# Tuning a minibinder against an ascorbate-specific EIIA protein

The target was the EIIA component of an ascorbate-specific phosphotransferase system (PTS) from the Terrabacteria group, possibly just one domain of it.

Target sequence: MLESLIKKSLIRLGVEANNREEAIIKAATPLVEEGMIESRYIDAIIRSMNENGPYFVLLPSVALPHARPEEGALQNALGITCLTQPVVFGSQGNDPVKYIFTLSATNDGQHLESLANLSDLFEEPSFFEMLDKASDPQEVMDYLERNGEED

Starting binder: MTRRQRLIEEFRKALVAYLDERYGEGEGHEGIFDPSPEALMRLLKAYLEDPSIELTPEVFDEAFAQ

This 66-residue minibinder began without a reliable placement on the target. Every structure and outcome here was computed rather than measured, with binding changes taken from a structure prediction model's score for each interface. Each step altered the parent, meaning the best design up to that point, and all substitutions were in the binder.

## Step 1: Positions 8 and 11

Helix 1 received I to Y at position 8 and F to W at position 11. With the parent unplaced, neither original residue had a known partner. The variant was inferior by the score. The larger aromatic side chains left the pose uncertain, so no contact explained the decline.

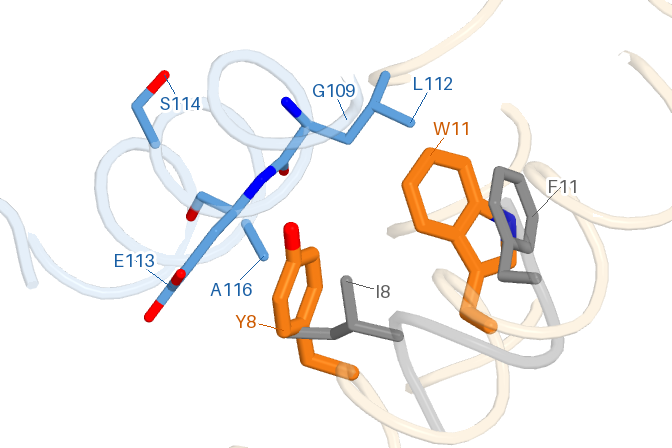
I to Y at 8 and F to W at 11 near target L112, E113 and A116, with old side chains gray, new ones orange and target residues blue. In every panel, a dashed line is a polar contact in that particular model; the text goes by what most predictions agree on, which may be fewer bonds.

## Step 2: Positions 34 and 44

D to E at position 34 lengthened an acid in helix 2, while L to A at position 44 trimmed helix 3. Neither had assignable contacts beforehand. Together they were predicted to weaken binding, and the binder still had no dependable position.

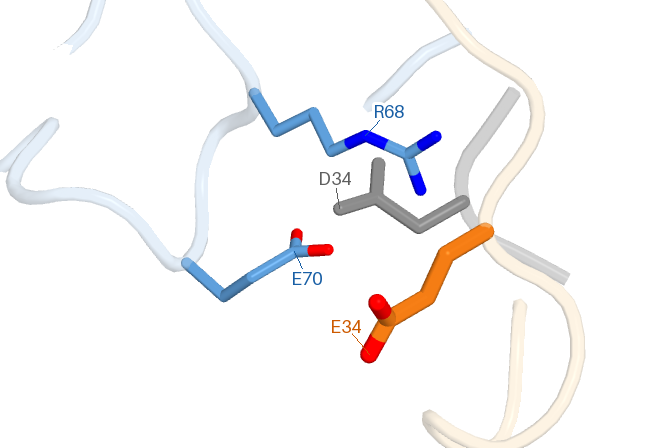
D to E at 34 near target R68 and E70, with the old binder overlaid on the new pose.

## Step 3: Position 31

G to K at position 31 replaced a helix 2 glycine that had no established contacts. The result was far superior by the score and became the parent.

The binder now had a defined pose, yet K31 lay near the target's R68, another positive charge, which could hardly explain the gain. Glycine is flexible and a poor helix former, so replacing it may have steadied this segment and positioned its neighbors.

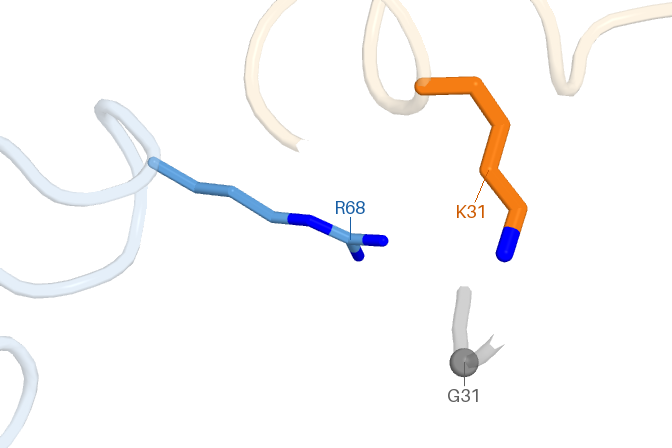
G to K at 31 beside target R68, with the old binder overlaid on the new pose.

## Step 4: Position 40

In helix 3, L40 rested against the target's L112 and L115. The substitution, L to M at position 40, was predicted to weaken binding. Methionine kept L112 but lost L115, and a new contact between binder I8 and target A116 did not compensate. Branched leucine probably fitted this pair of leucines better than a slender, flexible chain.

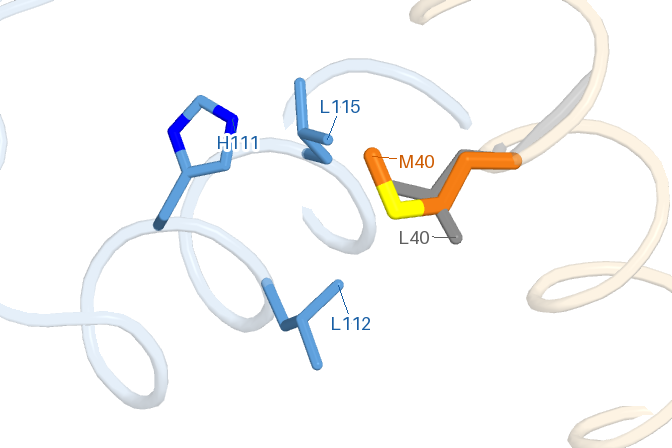
L to M at 40 among target H111, L112 and L115.

## Step 5: Positions 30 and 32

This step combined E to A at position 30 with I to V at position 32. E30 had formed a salt bridge with target R68 while sitting near the similarly charged E70, and I32 had touched target D108 and L112. The pair proved superior by the score, and both were carried forward.

A30 lay against R68, V32 kept both partners, and binder L15 reached L112. The repulsion with E70 disappeared, as did one between binder E49 and target E123. That relief may have outweighed the lost salt bridge, though neither substitution was tested alone.

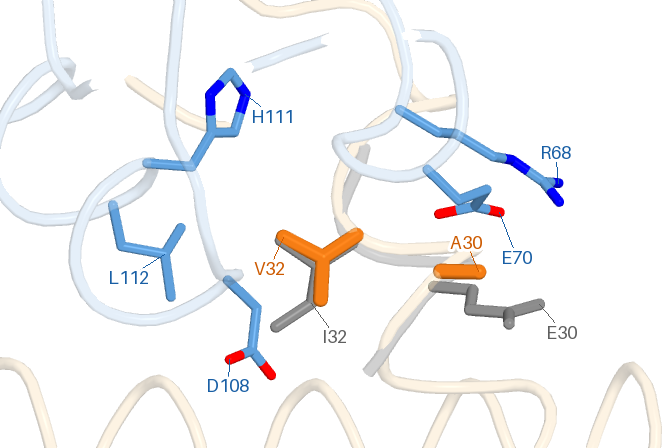
E to A at 30 and I to V at 32 with target R68, E70, D108 and L112.

## Step 6: Position 33

F33 in helix 2 nestled among target R68, P69, N107, D108 and H111, and its backbone hydrogen-bonded to H66. F to H at position 33 was predicted to weaken binding sharply, and the pose became unreliable. Histidine's polar ring may have been an awkward fit beside R68 and H111, costly to bury without suitable hydrogen-bond partners.

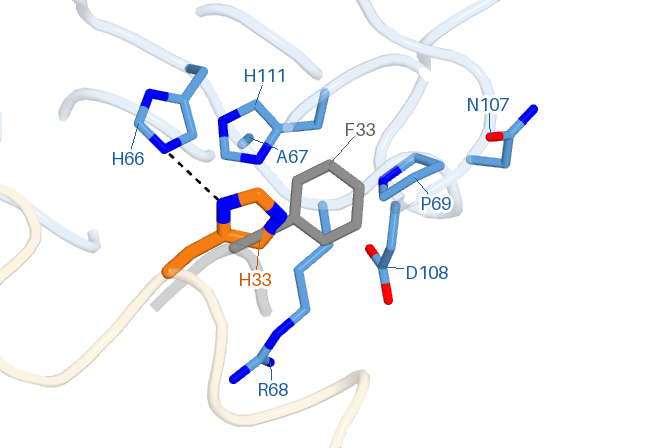
F to H at 33 with target H66, R68, P69, D108 and H111.

## Step 7: Positions 33 and 40

F to I at position 33 came with L to V at position 40, changing both the ring beside target H111 and the leucine against L112 and L115. By the score, this design was far inferior.

I33 made no lasting contact, and V40 only grazed L112. The binder also lost contacts from A30 to R68, P37 to F56 and K45 to D120. Both replacements branch close to the backbone and have less reach, which may have unseated the wider interface.

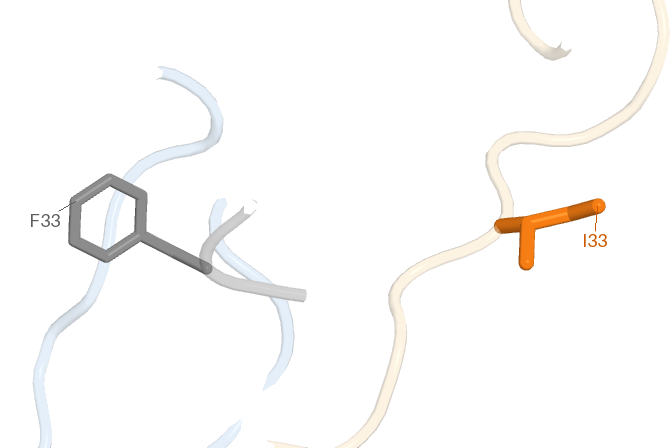
F to I at 33, with the old binder overlaid on the new pose and no target residue near enough to draw.

## Step 8: Positions 5 and 44

Q5 brushed target E113, while L44 leaned on L112 and A116. Q to M at position 5 and L to A at position 44 were together predicted to weaken binding. Neither new residue held a contact, and binder L40 lost L112. Alanine plausibly left a gap in the hydrophobic packing, although its effect was not isolated.

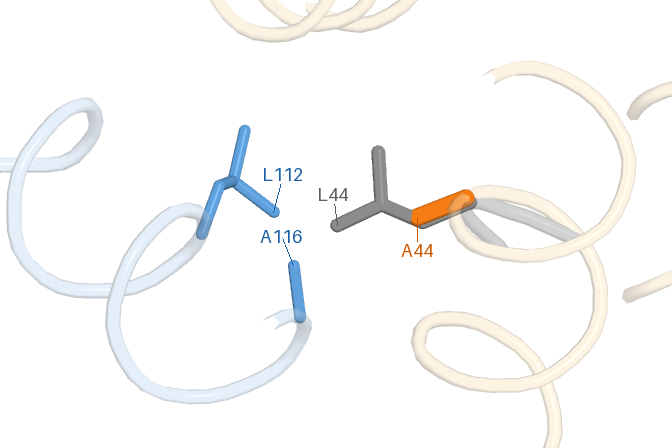
L to A at 44 opposite target L112 and A116.

## Step 9: Positions 31 and 45

Two lysines changed, K to Q at position 31 and K to L at position 45. K31 had sat near target R68, and K45 had formed salt bridges with D120 and E123. The score rated the variant far inferior.

Q31 had no persistent partner, L45 touched S119 instead of the acids, and binder A30 lost R68. Leucine cannot pair with negative charges, a likely cost here, but position 31 may also have contributed.

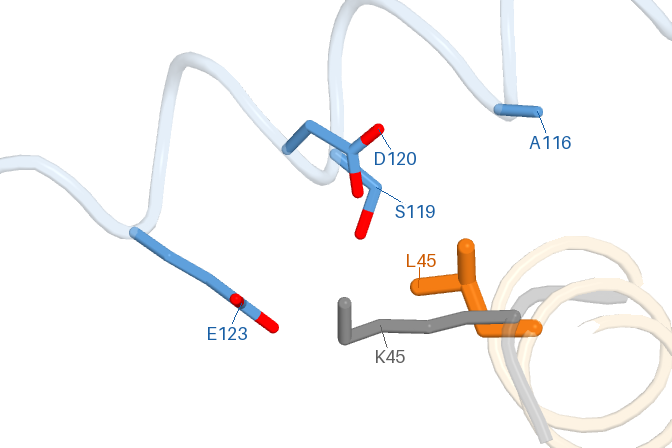
K to L at 45 near target S119, D120 and E123.

## Step 10: Positions 8 and 29

I8 touched target L112 and E113, and H29 hydrogen-bonded to D108. With I to V at position 8 and H to F at position 29, binding was predicted to weaken greatly. V8 retained both partners, whereas F29 only skimmed D108. Phenylalanine's side chain cannot donate a hydrogen bond, making it the likelier culprit, though valine was not cleared.

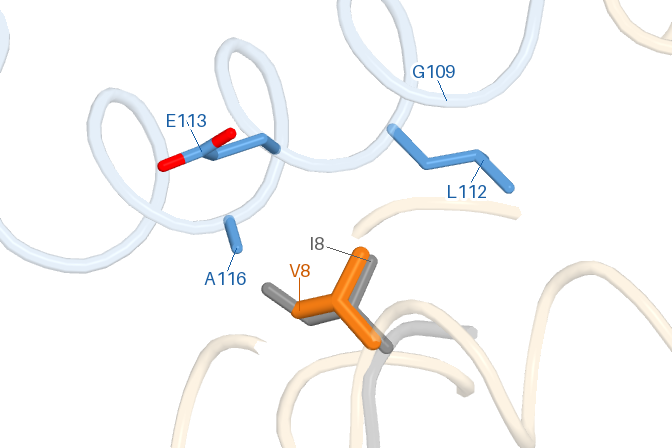
I to V at 8 near target L112, E113 and A116.

## Step 11: Position 47

Y to F at position 47 removed a hydroxyl from a helix 3 residue with no regular target contact. The score was essentially unchanged, and the parent stayed. F47 also remained off the interface, so the hydroxyl apparently mattered little.

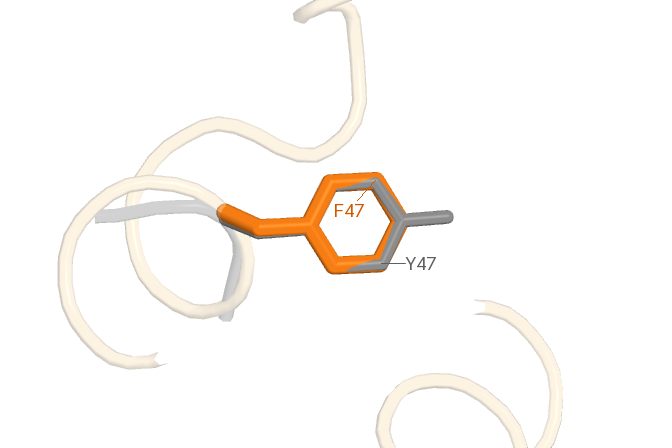
Y to F at 47, with no target residue close enough to show.

## Step 12: Positions 29 and 35

H to S at position 29 altered the hydrogen-bond partner of target D108, and P to Q at position 35 altered a loop residue that lightly touched Y55. The combination was predicted to strengthen binding and became the new parent.

S29 preserved the hydrogen bond with less bulk, and Q35 still only brushed Y55. A compact donor may have suited D108, or removing proline may have relaxed the loop. The contacts did not distinguish these explanations.

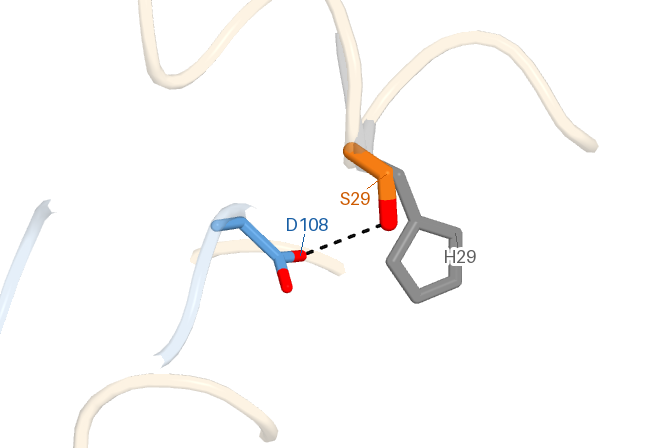
H to S at 29 beside target D108.

## Step 13: Position 11

F11 in helix 1 lay against target L112. F to L at position 11 gave a comparable score and was not kept. Leucine made only faint contact with L112, and binder A30 lost R68, but Q5 gained a hydrogen bond to E113 and L44 reached L115. These shifts may have balanced out.

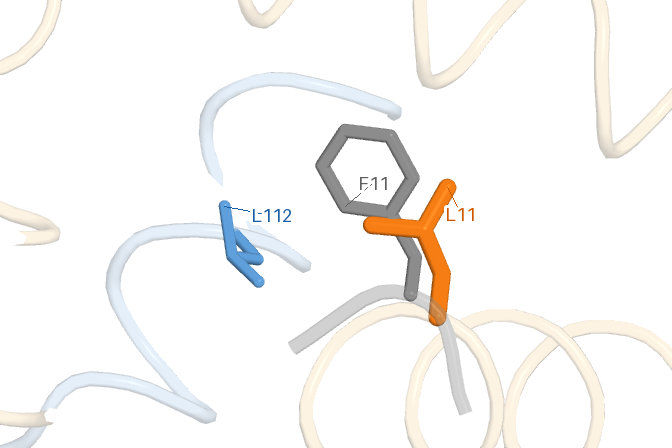
F to L at 11 beside target L112.

## Step 14: Positions 37 and 38

Near the start of helix 3, P37 met target Y55, F56 and H66, while E38 touched L58. The substitutions were P to L at position 37 and E to Y at position 38. A large weakening of binding was predicted.

L37 contacted L58 and L115 instead, Y38 met L59, and binder R12 lost its salt bridge to D108. Proline's compact ring can stack against aromatic residues, so losing it may have shifted the binder.

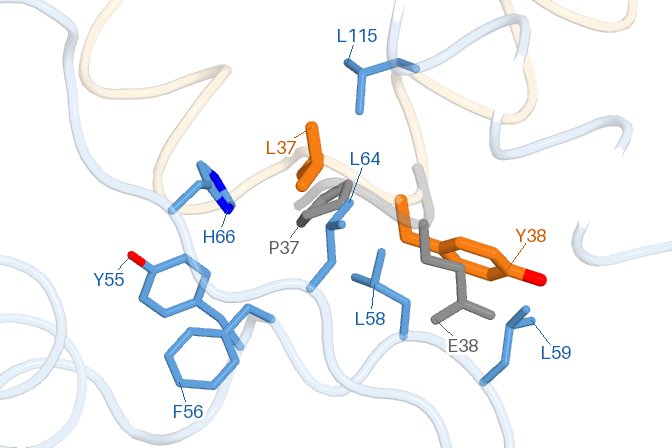
P to L at 37 and E to Y at 38 with target Y55, F56, L58, L59 and H66.

## Step 15: Positions 4 and 12

Helix 1 underwent R to F at position 4 and R to K at position 12. R4 had hydrogen-bonded to target N117 and the A116 backbone and formed a salt bridge with D120. R12 had paired with D108 and touched L112.

The variant came out far inferior by the score, with no trustworthy pose. Phenylalanine cannot reproduce R4's polar network, and lysine keeps the charge but lacks arginine's broad hydrogen-bonding head. Either loss could have mattered.

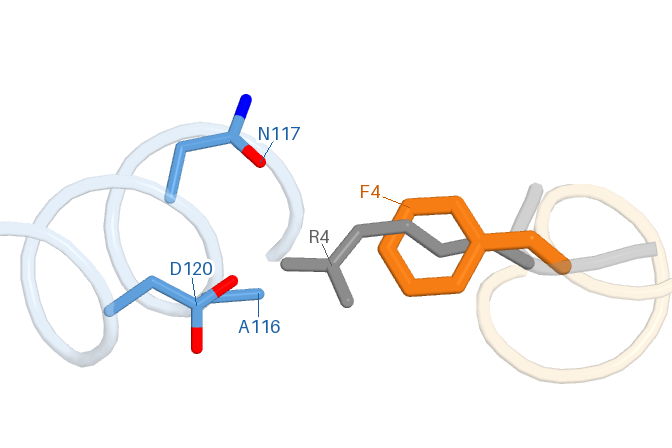
R to F at 4 near target A116, N117 and D120, with the variant overlaid on the earlier pose.

## Step 16: Position 41

M41 in helix 3 spanned target L58, L115, L118, S119 and F122. M to Q at position 41 left predicted binding about level, so methionine stayed. Glutamine touched only L115 and S119 but added a hydrogen bond to the L115 backbone, perhaps offsetting the lost hydrophobic contact.

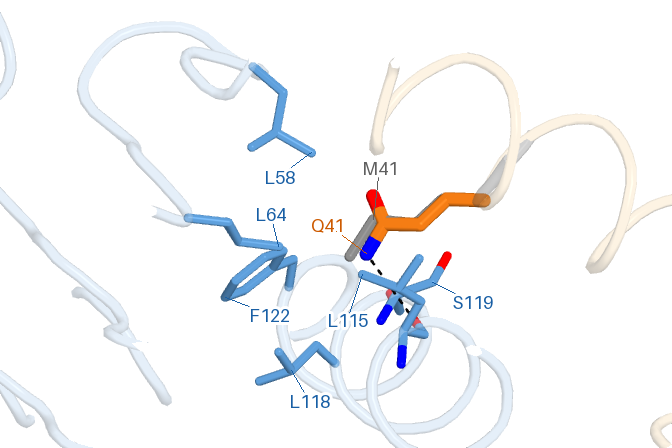
M to Q at 41 among target L58, L115, L118, S119 and F122.

## Step 17: Positions 33 and 38

F to S at position 33 removed the ring lying among target R68, P69, N107, D108 and H111. Alongside it, E to Y at position 38 replaced a neighbor of L58. The score hardly moved, and the parent was retained.

S33 kept the backbone hydrogen bond to H66 and contact with R68, although binder A30 lost R68. Y38 covered both L58 and L59. Tyrosine may have compensated for the missing ring, or serine may simply have been small enough to leave the backbone undisturbed.

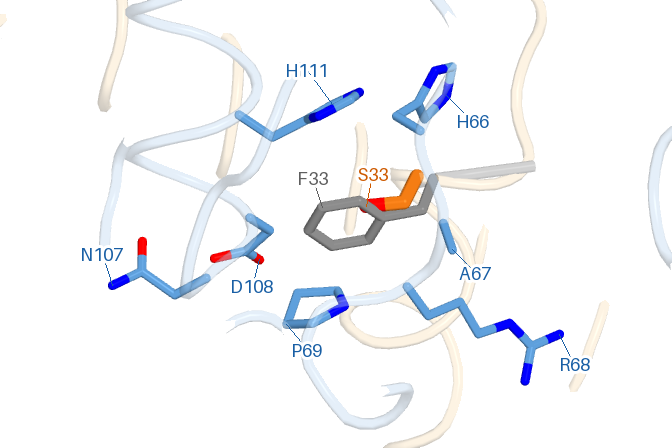
F to S at 33 with target H66, R68, P69 and H111.

## Step 18: Positions 4 and 44

R to I at position 4 replaced the arginine linked to target A116, N117 and D120, and L to F at position 44 enlarged the residue against L112 and A116. The design was inferior by the score.

I4 had no stable contact, F44 kept only A116, and binder I8 lost L112. Both the missing polar network and a ring disrupting the packing around L112 were plausible causes.

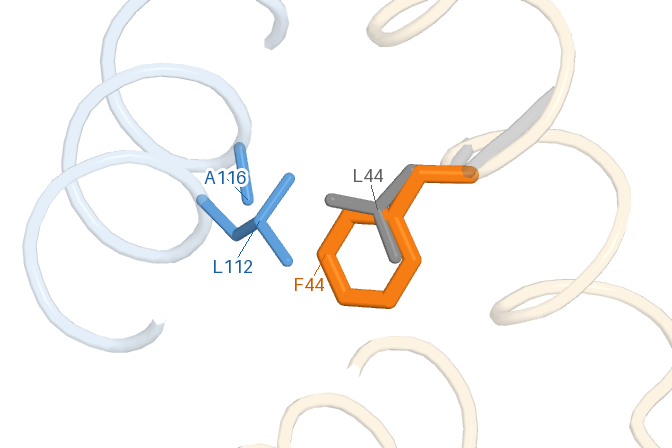
L to F at 44 beside target L112 and A116.

## Step 19: Positions 33 and 45

F to L at position 33 changed the ring beside target R68 and H111, while K to Y at position 45 changed the partner of D120 and E123. Binding was predicted to weaken substantially, and the model could no longer place the binder reliably. Altered packing and lost charge pairing may both have contributed.

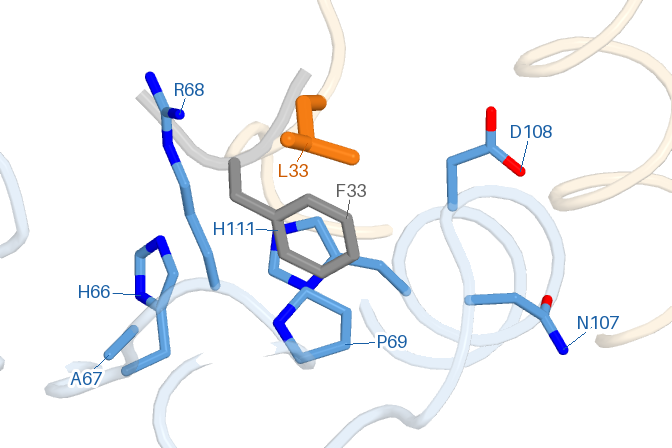
F to L at 33 near target H66, R68 and H111, with the variant overlaid on the earlier pose.

## What this target wants

The best design came from step 12 and carried S29, A30, K31, V32 and Q35. It was far superior to the start by the score, with a confidently predicted interface.

Final binder: MTRRQRLIEEFRKALVAYLDERYGEGEGSAKVFDQSPEALMRLLKAYLEDPSIELTPEVFDEAFAQ

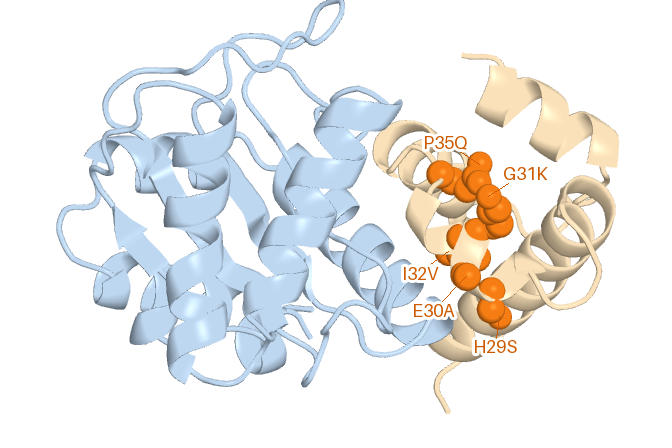
The complete final complex, with the target pale blue, the binder pale orange and side chains changed from the start as orange spheres.

The predictions favored hydrophobic cover for the target helix bearing L112, L115 and A116, supplied by binder I8, F11, L15, V32, L40, M41 and L44. Leucine fared best at 40 and 44, while 11 tolerated leucine and 41 tolerated glutamine.

Around that patch, they favored positive residues facing the target's acids: R4 at D120, R12 at D108, and K45 at D120 and E123. A small hydrogen-bond donor at 29 also suited D108. Much of this evidence came from paired substitutions, leaving individual contributions uncertain.

At the target's loops, the favored arrangement had alanine at 30, lysine rather than glycine at 31, D34 paired with R68, and P37 against Y55 and F56. Position 33 held a backbone hydrogen bond to H66 with either phenylalanine or, alongside Y38, serine. The predictions argued against histidine at 33 and, less directly, against isoleucine or leucine there, an acid near target E70, and hydrophobic replacements at 4, 29 or 45.